# Fitting a minibinder to a metal-sensing transcriptional repressor

The surface covered by this binder lies in the largely helical C-terminal part of a metal-sensing transcriptional repressor from Eggerthellaceae. It offers a stretch of leucine, valine, isoleucine and phenylalanine side chains, interspersed with polar and charged ones. The binder, 67 residues long, meets it with two helices.

Target sequence: MTDPTPAAQACCGKQKDTPRSDELQADLTRRINRAIGQLGGVKAMIEDNRYCGDVLTQLAAVESAVHAISGIVLTNHFHTCVVEQIQAGNEEIVDEALALVKKFSR

Starting binder sequence: SKKLLRAVSKLADYVAELIRRFRRRAAAAPPGDGPDDDPDPDDDDDAWLEDILDILVEPAEELRARA

Predicted starting complex, target first:
Amino acid sequence: MTDPTPAAQACCGKQKDTPRSDELQADLTRRINRAIGQLGGVKAMIEDNRYCGDVLTQLAAVESAVHAISGIVLTNHFHTCVVEQIQAGNEEIVDEALALVKKFSR
Amino acid sequence: SKKLLRAVSKLADYVAELIRRFRRRAAAAPPGDGPDDDPDPDDDDDAWLEDILDILVEPAEELRARA
Repeated sequence: MTDPTPAAQACCGKQKDTPRSDELQADLTRRINRAIGQLGGVKAMIEDNRYCGDVLTQLAAVESAVHAISGIVLTNHFHTCVVEQIQAGNEEIVDEALALVKKFSR
Repeated sequence: SKKLLRAVSKLADYVAELIRRFRRRAAAAPPGDGPDDDPDPDDDDDAWLEDILDILVEPAEELRARA
């Protein structure tokens, strides 16, 4: 078993992390599994040469589901890592967090 | 430090601007009825912006108080 020592990502340094992480993990997994199923349906529509309007409608639903997943992941990153780095005085991580928000909010 | 306060303030301002943009879009397309208790499904998709802003409020206020 090889442990990559996380070199200084203090946001991941607490191993006894919260019960909220387990519930968050389950919710994210459920949402991902739903999106995989939806993409499987889209793949079948494309293979069957189905109407493009129906394909695009389903793709839009998948995009919305992935966006929600990204928001949940980003919020957890802020709650855990970004706040800790603010307390540690790390403005560079805060600037990187801003760049992430800008990327997802487009 | 001043750099930290500036970075946190920029992040909070950007998130607040995003929230205002989404609320303007919702207000521009009212349901036509008076205020209802029905939740807007689109607001649920972007509720994480409000969560992020809420996370940043106290740290930002503390940094400003020490400036």

Each variant is made from the working design, the best one found so far, and is compared with it. All structures and effects on binding are computed rather than measured, reflecting how a predictive model judges the interface.

## The hydrophobic face around target Phe78 and Val94

The first variant changes binder Leu18 to Phe, Leu56 to Met and Leu63 to Tyr, and its predicted affinity is far lower. In the starting design, Leu18 rests on target Ser105, Leu56 lies against target Phe78, and Leu63 grazes target Ile86. The variant cannot be placed reliably, so its contacts are unknown. Rings or a flexible methionine may fit these sites less well than leucine, but no single replacement can be blamed.

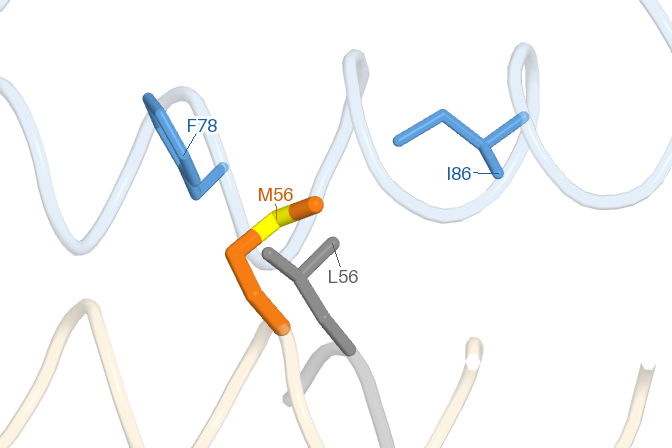
Binder Leu56 to Met beside target Phe78 and Ile86, with the old side chain in gray, the new one in orange and target residues in blue. Each close-up shows one of several predicted models, with close polar atoms joined by dashes; the description keeps to bonds found in a majority of the models.

Changing binder Leu4 to Phe and Ala7 to Lys is predicted to be deleterious. Leu4 originally nestles among target Ile86, Gly89 and Glu91, where the target chain turns between helices, and Ala7 meets target Val94. No dependable arrangement emerges for the variant. One possibility is that a rigid ring at position 4 fits poorly against this turn.

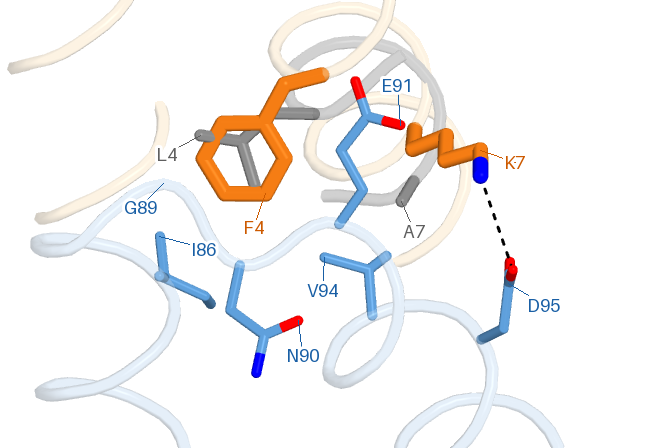
Binder Leu4 to Phe and Ala7 to Lys, with target Ile86, Gly89, Glu91, Val94 and Asp95.

With Val15 to Lys, Asp45 to Ser and Ile52 to Met, the binder is less likely to bind, by the model. Val15 only brushes target Val101, as Asp45 does target Ser64 and His67, whereas Ile52 sits against target Leu74, Thr75 and Phe78. The new binding geometry is uncertain. A charge near hydrophobic surface, the loss of an acid or a reshaped central contact could each contribute.

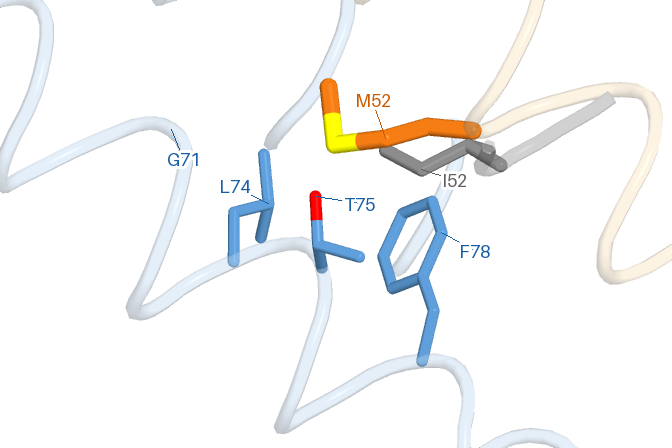
Binder Ile52 to Met, with target Gly71, Leu74, Thr75 and Phe78.

Next come binder Leu11 to Phe and Pro59 to Asn, which lower the predicted affinity. Leu11, on helix 1, is surrounded by target Phe78, Val94, Ala97 and Leu98, while Pro59, on helix 2, just reaches target Ile86. The model finds no convincing placement for the variant. An enclosed site may lack room for phenylalanine, though the accompanying replacement prevents a firm conclusion.

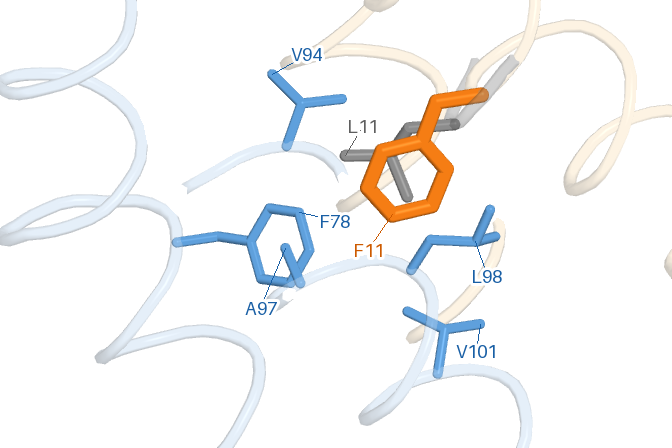
Binder Leu11 to Phe among target Phe78, Val94, Ala97, Leu98 and Val101.

Binder Val8 to Met, paired with Ile52 to Val, is predicted to be deleterious. Val8 normally touches target Ile86 and Val94, and methionine asks for more room there. Valine at position 52 removes a carbon from the side chain facing target Leu74, Thr75 and Phe78. Either could spoil a close fit, but there is no trustworthy structure to decide between them. The starting sequence remains the working design.

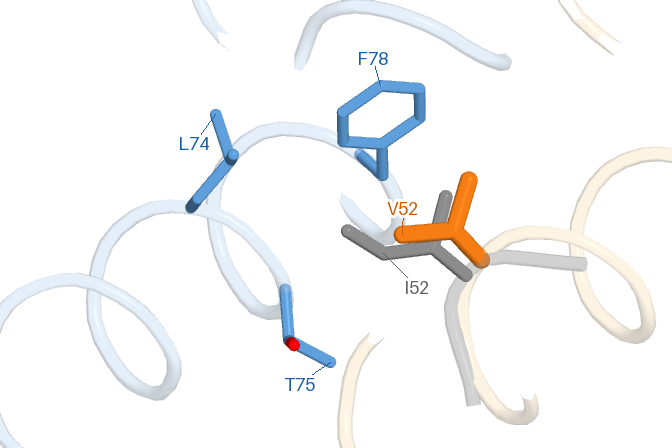
Binder Ile52 to Val opposite target Leu74, Thr75 and Phe78.

## The flanks near target Asp95 and Gly71

Changing binder Ala7 to Arg and Pro41 to Leu raises the predicted affinity. Arg7 keeps alanine's contact with target Val94 and extends to form a salt bridge with target Asp95. A long basic side chain suits such a border, since its hydrocarbon stem can cover nonpolar surface while its tip meets an acid. Position 41 has no lasting target contact in either form, but losing a proline could alter helix 2, where binder Trp48 now also meets target Phe104 and Ser105. Their shares cannot be separated, and both replacements enter the working design.

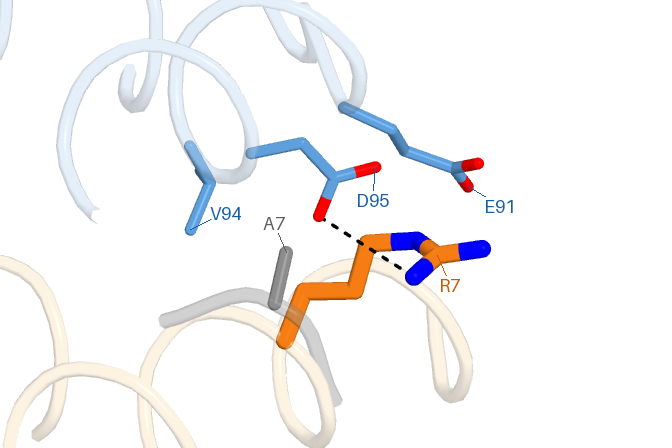
Binder Ala7 to Arg, with target Glu91, Val94 and Asp95.

A variant carrying binder Asp36 to Pro, Asp40 to Pro and Trp48 to Gly is less likely to bind, by the model. Trp48 hydrogen-bonds to target His67 and also covers target Gly71, Leu74, Phe104 and Ser105, whereas Gly48 merely skims target Thr75. Binder Leu18 and Leu49 gain contacts with target Ser105 and Phe104, respectively, while binder Val8 loses target Val94. Lost packing and glycine's weak helix preference are plausible causes, although the prolines, which make no steady target contact, might strain their loop. The variant is set aside.

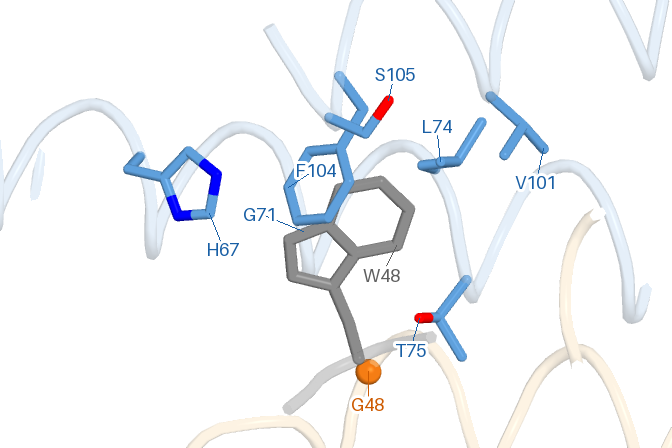
Binder Trp48 to Gly, with target His67, Gly71, Leu74, Thr75, Phe104 and Ser105.

Binder Trp48 to Thr, made alone, is predicted to be beneficial. Threonine gives up the contacts with target His67, Leu74 and Ser105 but stays against target Gly71 and Phe104, and binder Asp45 now lies against that phenylalanine too. A compact side chain may let this part of helix 2 settle more comfortably, so touching more of the target is not necessarily an advantage. Thr48 is carried forward.

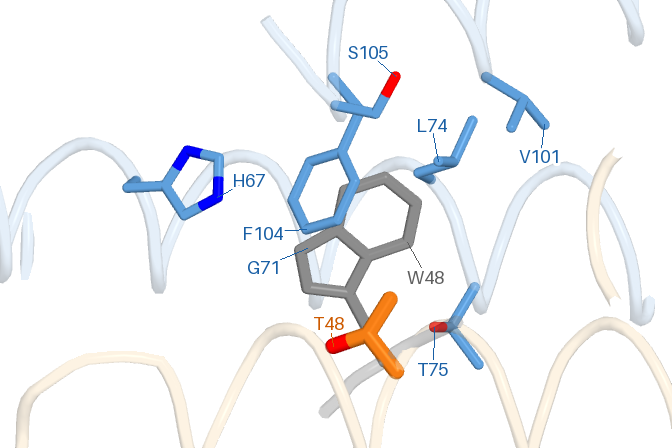
Binder Trp48 to Thr, with target His67, Gly71, Leu74, Phe104 and Ser105.

## The surface around target Leu98 and Val83

When binder Leu11 to Phe is combined with Leu18 to Tyr, predicted affinity is much lower. The leucines being replaced occupy the hollow of target Phe78, Val94, Ala97 and Leu98 and the edge at target Ser105, respectively. The variant has no reliable bound structure. Both variants containing Phe11 fare poorly, as do both with a ring at position 18, which suggests limited room without isolating either site.

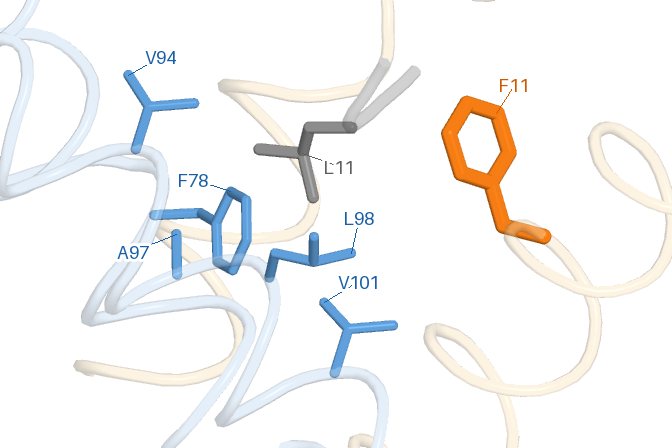
Binder Leu11 to Phe, overlaid on the earlier design's pose, with target Phe78, Val94, Ala97 and Leu98.

The combination of binder Lys10 to Ile, Tyr14 to Asp and Pro59 to Trp is predicted to be strongly deleterious. In the working design, Lys10 lightly touches target Leu98, Tyr14 spreads across target Leu98, Val101 and Lys102, and Pro59 rests on target Val83. The new contacts cannot be established. Trading a broad ring for a short acid probably costs packing, and the bulky tryptophan may add to the difficulty.

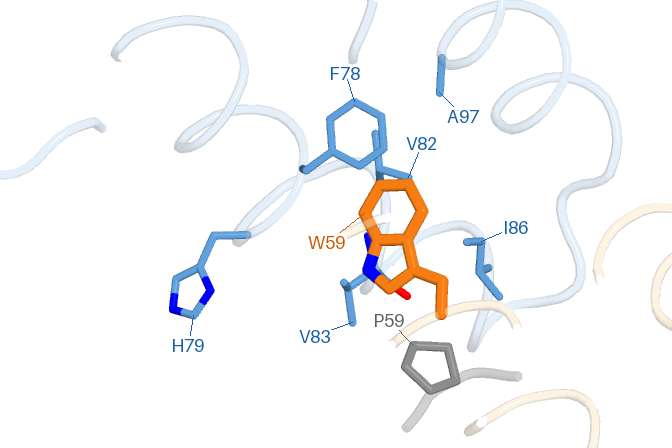
Binder Pro59 to Trp, overlaid on the earlier design's pose, with target Phe78, His79, Val83 and Ile86.

On its own, binder Tyr14 to Asp gives a lower predicted affinity. Aspartate retains target Leu98 but no longer reaches target Val101 or Lys102. The effect spreads to binder Leu11, which loses target Phe78 and Ala97. A new salt bridge from binder Lys3 to target Glu91 and a hydrogen bond from binder Glu62 to target Gln87 do not compensate. The tyrosine thus appears both to cover nonpolar surface and to help seat helix 1.

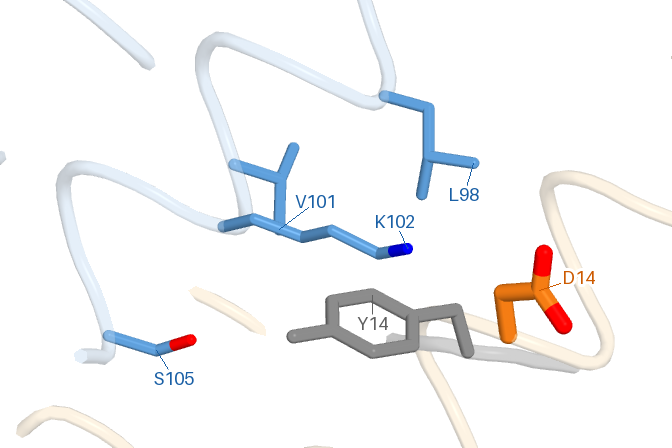
Binder Tyr14 to Asp beside target Leu98, Val101, Lys102 and Ser105.

Binder Val8 to Ala with Tyr14 to Glu makes the design far less likely to bind, by the model. Alanine shortens the side chain facing target Ile86 and Val94, and glutamate puts an acid where the ring covered target Leu98, Val101 and Lys102. Weakening both sites could unseat helix 1, although the predicted complex is too uncertain to show it. The working design keeps Val8 and Tyr14.

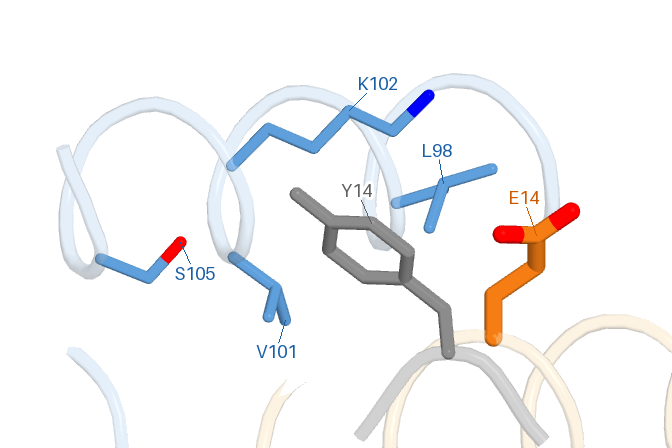
Binder Tyr14 to Glu beside target Leu98, Val101, Lys102 and Ser105.

## The polar margins at target Glu91 and Thr75

Changing binder Arg7 to Lys and Arg66 to Gln is predicted to be beneficial. In the working design, Arg7 pairs with both Glu91 and Asp95 of the target. Lys7 keeps the Asp95 salt bridge and the contact with target Val94, while binder Lys3 takes up the bridge to Glu91. Giving each acid its own partner may help, though an indirect effect from position 66, which has no stable target contact before or after, is also possible. Both replacements are kept. Lys7 appeared earlier alongside Phe4, so suspicion for that predicted loss now falls more on the phenylalanine.

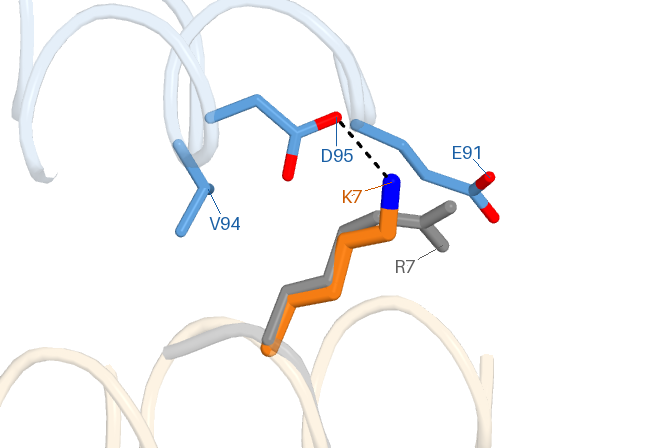
Binder Arg7 to Lys, with target Glu91, Val94 and Asp95.

Binder Asp45 to Arg and Thr48 to His are together predicted to be neutral. Arg45, like the aspartate, hydrogen-bonds to target His67 and leans on target Phe104. His48 keeps target Gly71 and Phe104, adds target Ile72 and forms a hydrogen bond to target Thr75. The contacts do not explain why these additions bring no gain, and the working design is unchanged.

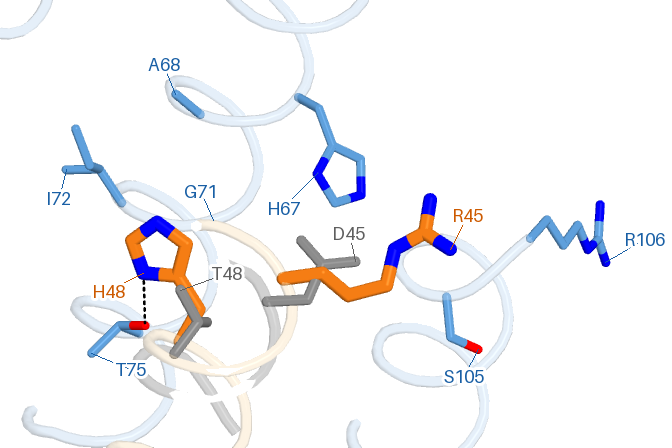
Binder Thr48 to His and Asp45 to Arg, with target His67, Gly71, Ile72 and Thr75.

With binder Asp46 to Gln, Thr48 to His and Pro59 to Gln, predicted affinity is higher. His48 again meets target Gly71 and Ile72 and hydrogen-bonds to target Thr75, this time leaving target Phe104. Gln59 adds target Ile86 to proline's contact with target Val83, and position 46 has no persistent partner either way. Binder Asp51 now lies against target Thr75 and His79, hydrogen-bonding to the latter, while binder Leu11 and Val15 lose target Ala97 and Val101, respectively. Removing a proline may let helix 2 lie more favorably, but the credit belongs to the set, and all three replacements are adopted.

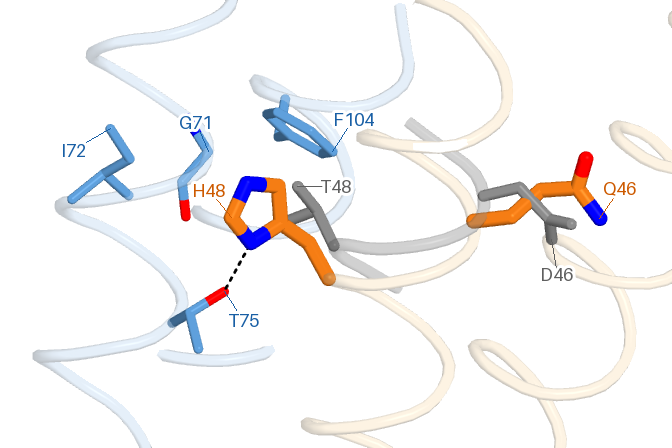
Binder Thr48 to His and Asp46 to Gln, with target Gly71, Ile72, Thr75 and Phe104.

Changing binder Lys3 to Arg leaves predicted affinity about the same. Either side chain rests against target Glu91 and forms a salt bridge with it, suggesting that the two basic groups serve equally well here. Lys3 stays.

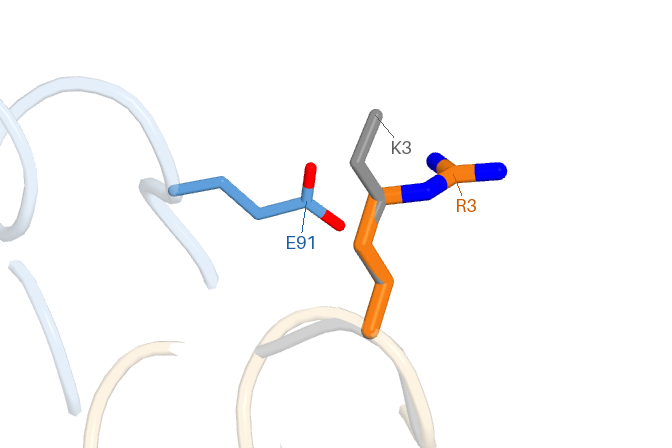
Binder Lys3 to Arg beside target Glu91.

## The whole interface

The best design overall carries Ala7 to Lys, Pro41 to Leu, Asp46 to Gln, Trp48 to His, Pro59 to Gln and Arg66 to Gln. By the model, it is far more likely to bind than the starting design, and its interface is predicted with confidence.

Final binder sequence: SKKLLRKVSKLADYVAELIRRFRRRAAAAPPGDGPDDDPDLDDDDQAHLEDILDILVEQAEELRAQA

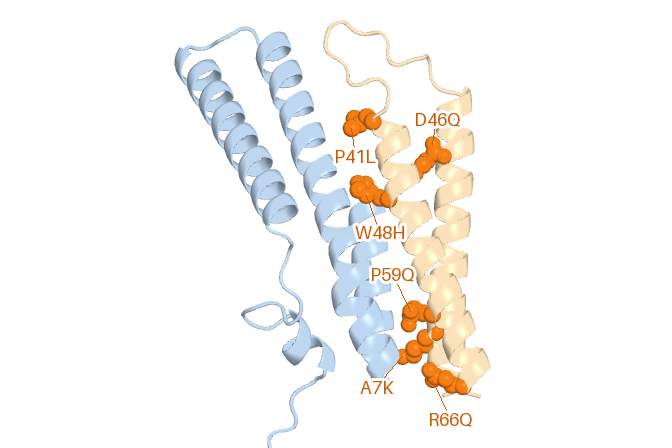
The final complex, with the target in pale blue, the binder in pale orange and side chains that differ from the start as orange spheres.

The predictions favor a center of moderately sized aliphatic side chains. Binder Leu4 and Val8 cover target Ile86, and binder Leu11, Ile52, Ile55 and Leu56 gather around target Phe78. Binder Tyr14 supplies a broad ring across target Leu98, Val101 and Lys102, a role supported by a single replacement.

At the margins, the predictions favor complementary polar groups: lysine or arginine at binder position 3 for target Glu91, and a basic residue at position 7 for target Asp95. Binder Asp45, His48 and Asp51 offer hydrogen bonds to target His67, Thr75 and His79, respectively. Position 48 does better with threonine than with tryptophan and also accepts histidine, while glutamine at position 59 fits beside target Val83 and Ile86.

The clearest thing to avoid is an acid at binder position 14. On the weaker evidence of combined replacements, the predictions also disfavor glycine at position 48, aromatic rings in place of the interface leucines, and resizing or reshaping binder Val8 and Ile52.